The target is an Immunity protein 35 domain-containing protein from Pedobacter: MRQLDLVTEELEAYLNEKYKYVDDSLVVLSDDTIDRGQYWLFFYINRKYLETNDLSDIIVGNAPIIINKLTGEKHTTGTVYSIEYYMNEYEKKLMR

The starting antibody Fv, numbered sequentially along each chain, is: VH: EVQLQESGPSLVKPSQTLSLTCSVTGDSVTSNSWSWIRKFPGNKLEYMGYIDSKGKTYYHPSLKSRISITRDTSKNQHYLQLSSVTTEDTATYYCANLALSYWGEGTLVTVSA VL: DIVLTQSPATLSVTPGDSVSLSCRASQSILFKLHWYQQKSHESPRLLIKYISILHSGIPSRFSGSGSGTDFTLSINSVETEDFGMYFCQQRILRPYTFGGGTKLEIK

A model of the two together, with the target as the first chain:
Amino acid sequence: MRQLDLVTEELEAYLNEKYKYVDDSLVVLSDDTIDRGQYWLFFYINRKYLETNDLSDIIVGNAPIIINKLTGEKHTTGTVYSIEYYMNEYEKKLMR
Amino acid sequence: EVQLQESGPSLVKPSQTLSLTCSVTGDSVTSNSWSWIRKFPGNKLEYMGYIDSKGKTYYHPSLKSRISITRDTSKNQHYLQLSSVTTEDTATYYCANLALSYWGEGTLVTVSA
Amino acid sequence: DIVLTQSPATLSVTPGDSVSLSCRASQSILFKLHWYQQKSHESPRLLIKYISILHSGIPSRFSGSGSGTDFTLSINSVETEDFGMYFCQQRILRPYTFGGGTKLEIK
């Protein structure tokens, strides 16, 4: 089992710990994970949207999650700016 | 390094079933979602469908009655079957992962009497 | 189905020119817009994912921008190896769809 697989499972469990909706759950889109060398960027969405294929079921505020490969630290990006903006800001932090 | 290779017949007669194999190396077929895409004459691309890492399938609605995507974990392969083909199914067929970051070389399938 | 309309259909340029290729979606696709290049007799290759994230190994002269329904692929200083077809793709709603393509050709 790869480290990425374990981290993905742990992230999914973590997200669902906070997600309290009946008949729905959060799913990490593991096919979309971006590896940037020092960190991963994870996308996630709700299961209901994936099943219904209906935008009215899609959640909001599901900002992608960065996980540092060395420390395991989670960093929630945002939805106001581009994903590239949040990645660049995080990478500046790594350079310090 | 992930590599994908399509194999199967290049000529299929109308009303027959088109069957293609995608061989995956460098990754397990159960570790990703796998897609089939075709390119028609005239450069039109169609996303035909995919099979997810849990084996659930999602098909283009126009193909749903004729398409089957399956996998064999022991052979590390996934498959396309398209039944009742017509000359309009003539295309270059590609296998790929869901994110379309890895593509096979493509195989031209001609449907002709 | 979400229709992606690419323009222009053909763009004739001289190496060294900078160009922009347009992709317009029939409804908002949020951030799941991707760009592919296909040269003659080759398979498509991923250039840009999620509007603006450059795929590994893709030259920095390629960039993407846009939001909502209007998206742009830019090539700064076109090289001879860049001629070919360019497609946008959405994966927000099934069926996932491609644009009709833009052919980038030598003038």

Every structure and outcome here is computed, with a prediction rather than an assay deciding each verdict.

Is light Tyr50 to Arg harmful or helpful? Harmful, the prediction says. In the parent, this CDR-L2 tyrosine hydrogen-bonds to target Asp32 and packs against Asp32, Phe43 and Ile83. Arginine might seem a natural partner for the aspartate, but the antibody shifts to a different pose, where it only grazes target Asp5 and Ser30. The site probably favors a ring that serves polar and hydrophobic neighbors at once. We keep the tyrosine.

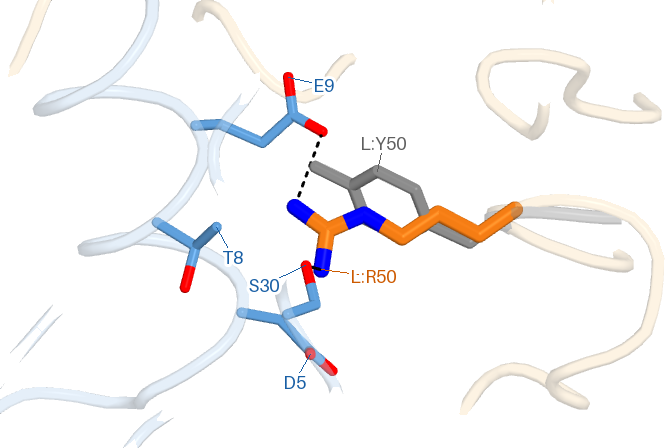
Light Tyr50 to Arg, with the old binder laid onto the new pose, the old side chain gray, the new one orange, and target Asp5, Thr8, Glu9 and Ser30 blue. Each close-up shows one of several predicted models, with close polar atoms joined by dashes; the text goes by what most predictions agree on, which may be fewer bonds.

Is a mutant with light Gln27 to Tyr and light Arg94 to Asn worth synthesizing for tighter binding? No, it is predicted to bind worse. In CDR-L1, Tyr27 rests on target Leu55, which glutamine hardly reached, and light Lys32 gains a salt bridge to target Asp32. In CDR-L3, Asn94 keeps the backbone hydrogen bond to target Asn53 but loses arginine's packing there and its bond to the target Leu50 backbone. The loss of a long, positive side chain may outweigh the gains, though neither substitution is tested alone.

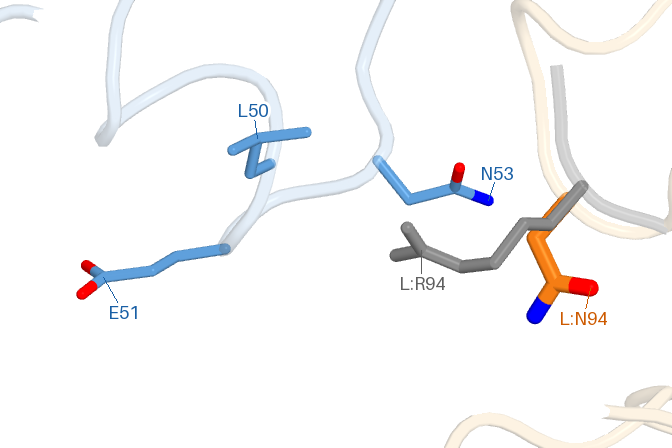
Light Arg94 to Asn, beside target Leu50, Glu51 and Asn53.

Do light Phe31 to Gly and light Arg94 to Tyr make a stronger or weaker binder than the parent? Far weaker, by prediction. The mutant cannot be placed reliably on the target, so we can read only what it gives up. Glycine removes the CDR-L1 ring that lay against target Phe43 and Ile83, and tyrosine replaces the arginine that reached target Leu50 and Asn53. Either loss could be responsible.

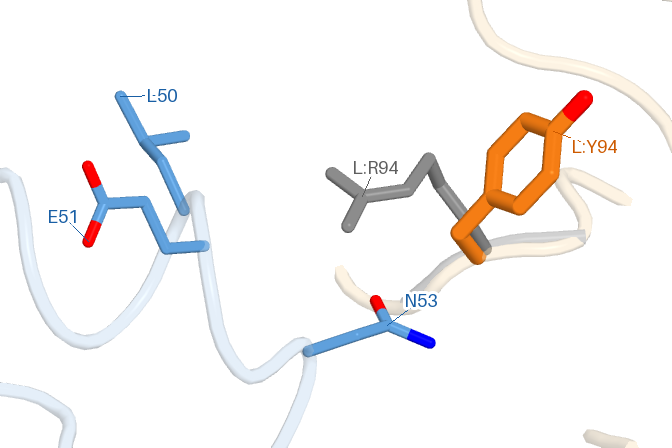
Light Arg94 to Tyr, laid onto the parent's pose, with target Leu50, Glu51 and Asn53.

What happens to binding when we change heavy Leu98 to Phe? It is predicted to fall sharply. This CDR-H3 leucine sits against target Asp31, and with phenylalanine no dependable pose emerges. Both side chains are hydrophobic, so shape is the likelier problem: a rigid ring may fit poorly beside an aspartate that also hydrogen-bonds to heavy Ser33.

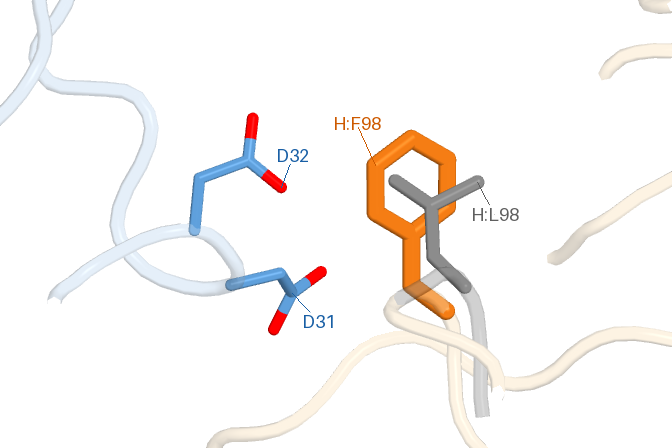
Heavy Leu98 to Phe, near target Asp31 and Asp32.

Can you tell me whether binding gets worse or better with light Ile51 to Ala? Better, according to the prediction. Neither side chain at this CDR-L2 position makes steady contact with the target, and light Phe31 even loses its packing on target Phe43. The contacts do not explain the gain, although a smaller residue might let the loop settle more comfortably. This mutant becomes the parent.

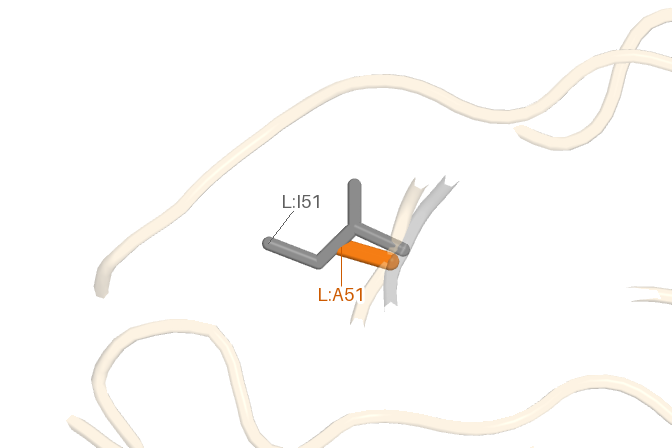
Light Ile51 to Ala, with no target residue close enough to be drawn.

What verdict describes the predicted effect of light Phe31 to Val with light Ile53 to Leu? Decline, and a large one. In the parent, Phe31 touches target Ile83, while Ile53 in CDR-L2 nestles among target Ile34, Ile83 and Met87. The mutant has no trustworthy pose. Both replacements remain hydrophobic, which suggests that this patch is sensitive to size or branching, but we cannot divide the blame.

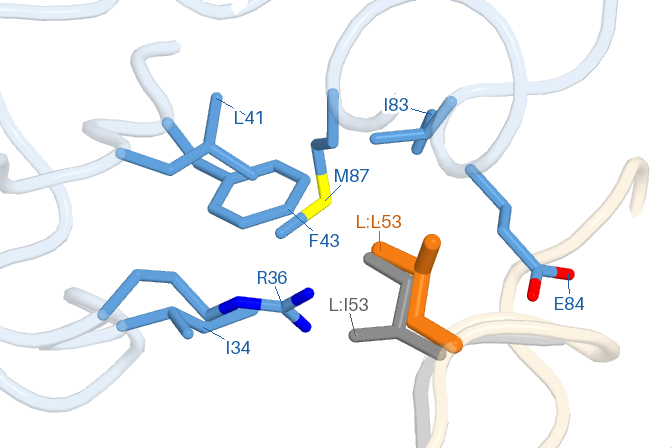
Light Ile53 to Leu, laid onto the parent's pose, among target residues including Ile34, Phe43, Ile83 and Met87.

Is light Tyr50 to Arg together with light Ile53 to Val harmful or helpful? Harmful, as modelled. The antibody takes a different pose, in which Arg50 forms a salt bridge with target Asp5 and Val53 finds no steady partner. That ion pair seems a poor exchange for the parent's hydrogen bond to target Asp32 and its packing across Ile34, Phe43, Ile83 and Met87. The parent stays.

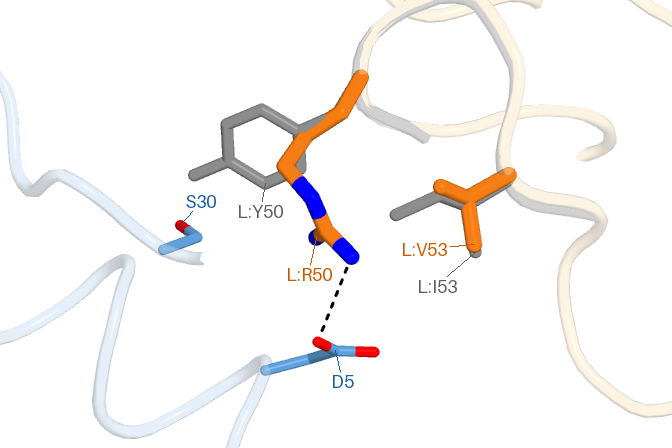
Light Tyr50 to Arg and Ile53 to Val, with the old binder laid onto the new pose, near target Asp5 and Ser30.

If we want tighter binding, should we make heavy Asn32 to Gly with light Ile92 to Leu? No, we expect much worse binding. Asn32 in CDR-H1 only brushes target Asp31, whereas Ile92 in CDR-L3 makes a backbone hydrogen bond to target Tyr49 and leans on Leu55. The mutant's placement is too uncertain to give new contacts. Glycine might loosen the loop carrying heavy Ser33, or leucine might alter the light chain's fit.

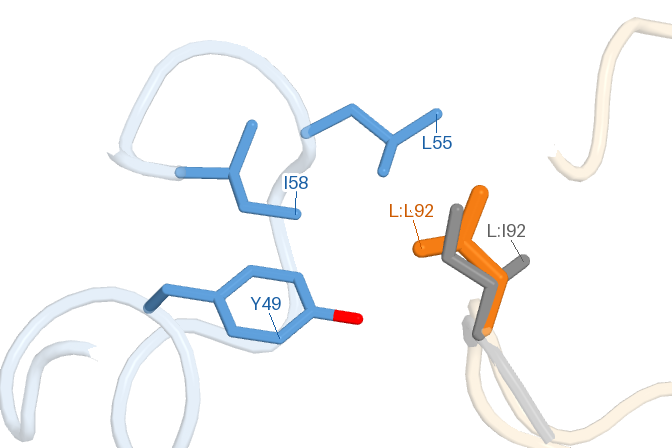
Light Ile92 to Leu, laid onto the parent's pose, with target Tyr49, Leu55 and Ile58.

Is the mutant with heavy Asp27 to His and light Arg94 to Glu stronger or weaker than the parent? Much weaker, in the prediction. Asp27 in CDR-H1 scarcely reaches target Arg2, while His27, in an altered pose, hydrogen-bonds to target Gln3 and packs against Gln3 and Leu6. Glu94, however, keeps none of arginine's hold on target Leu50 and Asn53. The charge reversal is a plausible cause, though it is not isolated. Notice that new contacts need not mean progress when the whole antibody has moved.

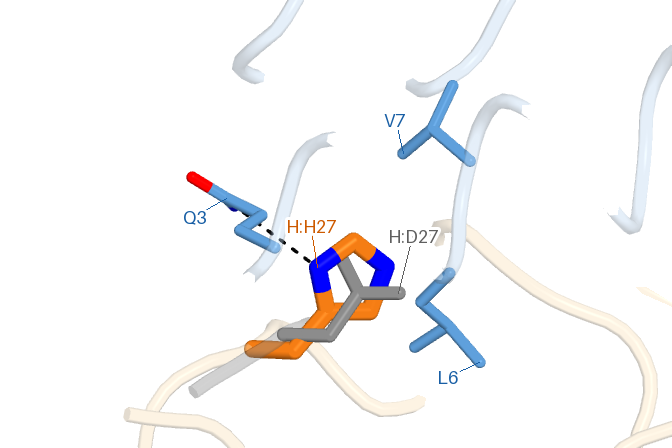
Heavy Asp27 to His, with the old binder laid onto the new pose, beside target Gln3, Leu6 and Val7.

What happens with heavy Leu98 to Phe now that the parent carries light Ala51? Predicted binding again drops steeply. Leucine's contact with target Asp31 gives way to a complex with no reliable arrangement, so the light-chain change does not appear to make the ring any more welcome.

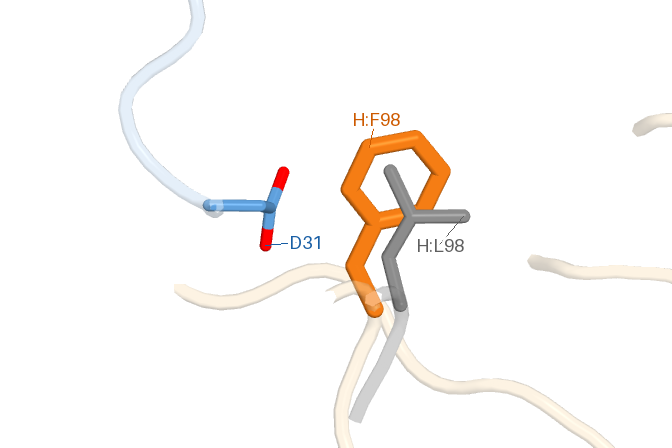
Heavy Leu98 to Phe, laid onto the parent's pose, next to target Asp31.

Does binding get worse or better with heavy Ser53 to Arg and light Arg94 to Lys? Better, as computed. Ser53 in CDR-H2 has no steady partner, but arginine reaches far enough to form a salt bridge with target Asp31, pack against Ser30 and hydrogen-bond to that serine's backbone. Lys94 retains the positive charge and the backbone bond to target Asn53, while losing the packing there and the bond to Leu50. The new heavy-chain contacts are the likeliest source of the gain, but that is an inference from a pair. We carry both forward.

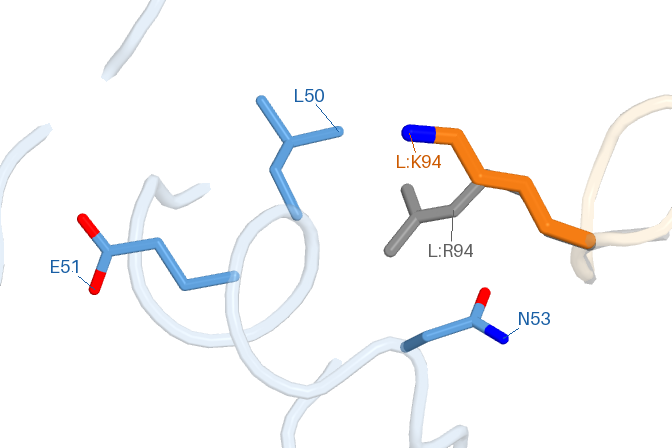
Light Arg94 to Lys, beside target Leu50, Glu51 and Asn53.

What is predicted for light Ser52 to Arg with light Leu93 to Val? Decline, and a severe one. Ser52 in CDR-L2 lies just within reach of target Ser82 and Glu84, and Leu93 in CDR-L3 presses on target Asn53 and Leu55. You might picture arginine pairing with the glutamate, but there is no credible pose to support that. Arginine may crowd the interface, or the shorter valine may fall short of its partners.

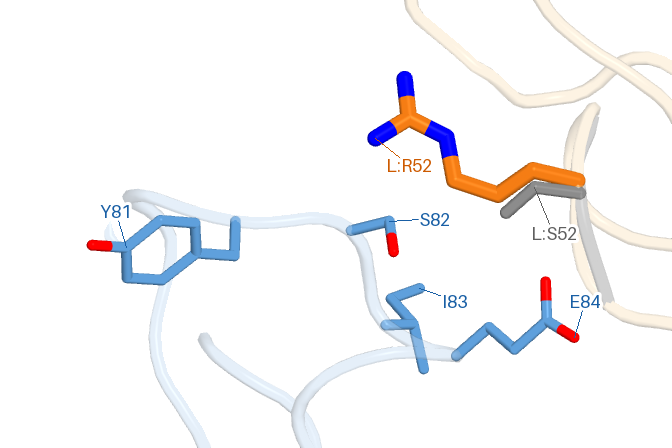
Light Ser52 to Arg, laid onto the parent's pose, with target Tyr81, Ser82, Ile83 and Glu84.

Is heavy Asp27 to Gln with heavy Ser33 to Pro harmful or helpful? Very harmful, by prediction, and the pose is left unresolved. In this parent, Asp27 forms a salt bridge with target Arg2, and Ser33 in the same loop holds target Asp31 through backbone and side-chain hydrogen bonds. Glutamine lacks the charge, and proline has neither a hydroxyl nor a backbone NH, so each plausibly removes a polar anchor.

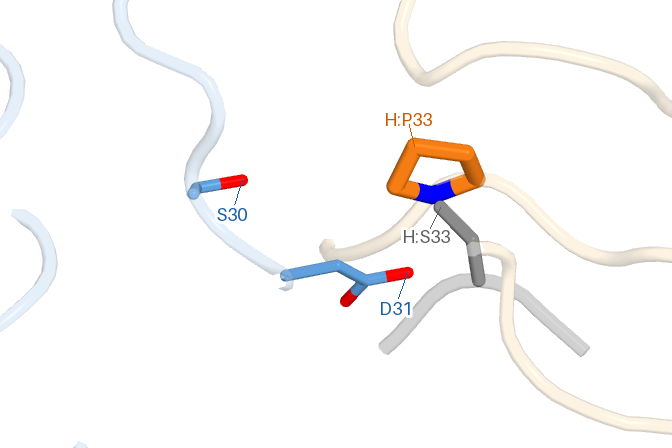
Heavy Ser33 to Pro, near target Ser30 and Asp31.

Would heavy Leu98 to Ile with light Ile92 to Val be worth synthesizing? No, its predicted binding is far worse. Leu98 meets target Asp31, and Ile92 now packs against target Leu55 and Ile58 while its backbone bonds to Tyr49. Moving a branch in one side chain and trimming a carbon from the other sound mild, yet no convincing pose survives. At least one of these sites probably depends on a close fit.

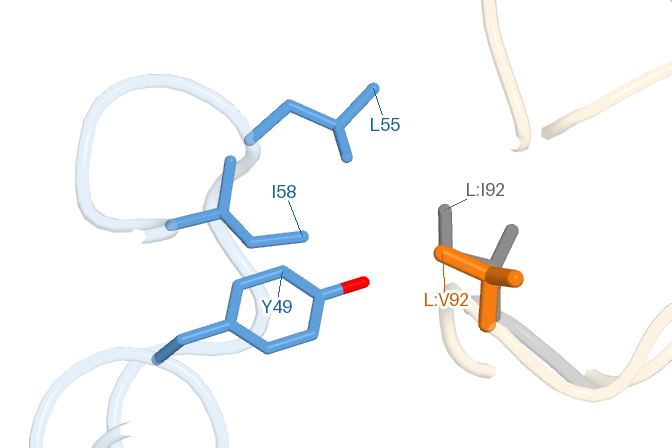
Light Ile92 to Val, beside target Tyr49, Leu55 and Ile58.

Do heavy Val29 to Ile and light Lys32 to Tyr give a stronger or weaker binder? Stronger, the prediction says. Heavy position 29, in CDR-H1, makes no steady target contact either way. In CDR-L1, Lys32 only skims target Ile45, whereas Tyr32 hydrogen-bonds to target Asn62. Nearby, light Gln27 settles on target Leu55, light Phe31 regains target Phe43, and light Ser52 bonds to the target Glu84 backbone, although light Ile92 lets go of Leu55. Tyrosine may seat the light chain better, but an indirect contribution from Ile29 remains possible. Both join the parent.

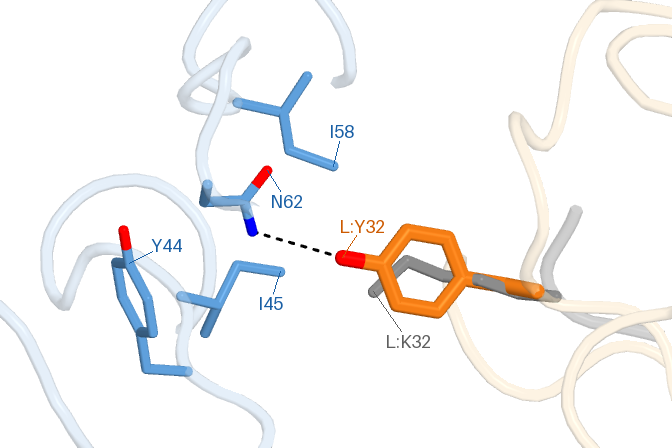
Light Lys32 to Tyr, with target Tyr44, Ile45, Ile58 and Asn62.

What happens to binding with heavy Leu98 to Arg and light Ile92 to Leu? It is expected to go down. Arg98 keeps the packing on target Asp31 and adds a salt bridge, while Leu92 keeps its contacts with target Tyr49 and trades Ile58 for Leu55. Elsewhere, heavy Arg53 loses its bond to the target Ser30 backbone, and light Gln27 slips off Leu55. Perhaps the new residues compete for partners that are already engaged. We keep the parent.

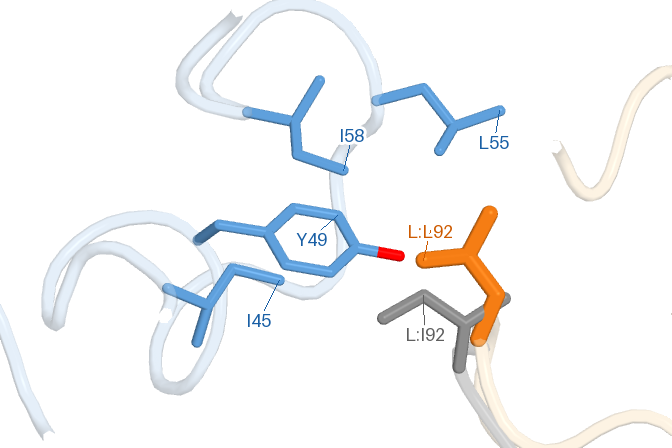
Light Ile92 to Leu, among target Ile45, Tyr49, Leu55 and Ile58.

The best design therefore carries heavy Val29 to Ile and Ser53 to Arg, with light Lys32 to Tyr, Ile51 to Ala and Arg94 to Lys. It is predicted to bind far better than the start, with a confidently modelled interface, and its sequence is: VH: EVQLQESGPSLVKPSQTLSLTCSVTGDSITSNSWSWIRKFPGNKLEYMGYIDRKGKTYYHPSLKSRISITRDTSKNQHYLQLSSVTTEDTATYYCANLALSYWGEGTLVTVSA VL: DIVLTQSPATLSVTPGDSVSLSCRASQSILFYLHWYQQKSHESPRLLIKYASILHSGIPSRFSGSGSGTDFTLSINSVETEDFGMYFCQQRILKPYTFGGGTKLEIK

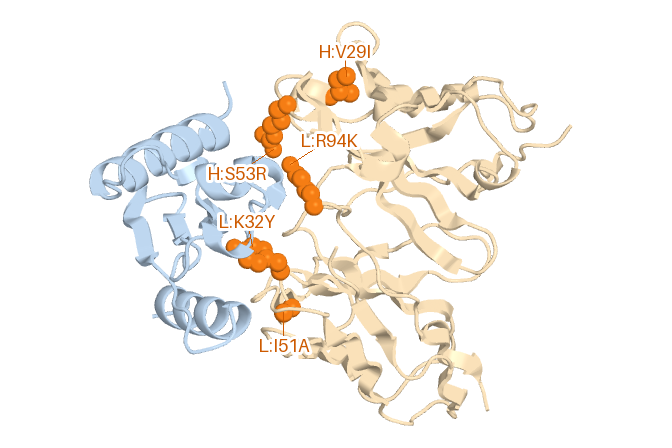
The whole final complex, with the target pale blue, the binder pale orange and the side chains that differ from the start as orange spheres.

So what does this target want from a binder? At its acidic Asp31 and Asp32, the predictions favor well-placed hydrogen-bond donors and positive charges: heavy Ser33 and Arg53 for the first, with heavy Leu98 packed alongside, and light Tyr50 and Arg91 for the second. Over target Ile34, Phe43, Ile83 and Met87, they favor the rings of light Phe31 and Tyr50 and the branched light Ile53. Around target Tyr49, Asn53, Leu55 and Ile58, they favor aliphatic light Ile92 and Leu93, followed by a long, positive residue at 94. Light Tyr32 supplies a partner for target Asn62, and a small alanine is preferred to isoleucine at light 51.

The predictions disfavor arginine at light 50 and phenylalanine at heavy 98. On the less direct evidence of paired substitutions, they also discourage shrinking light Phe31, removing the positive charge at light 94, putting glycine at heavy 32 or proline at heavy 33, and reshaping the aliphatic side chains that already touch the target. Above all, they favor adding contacts from underused positions while leaving the established packing in place.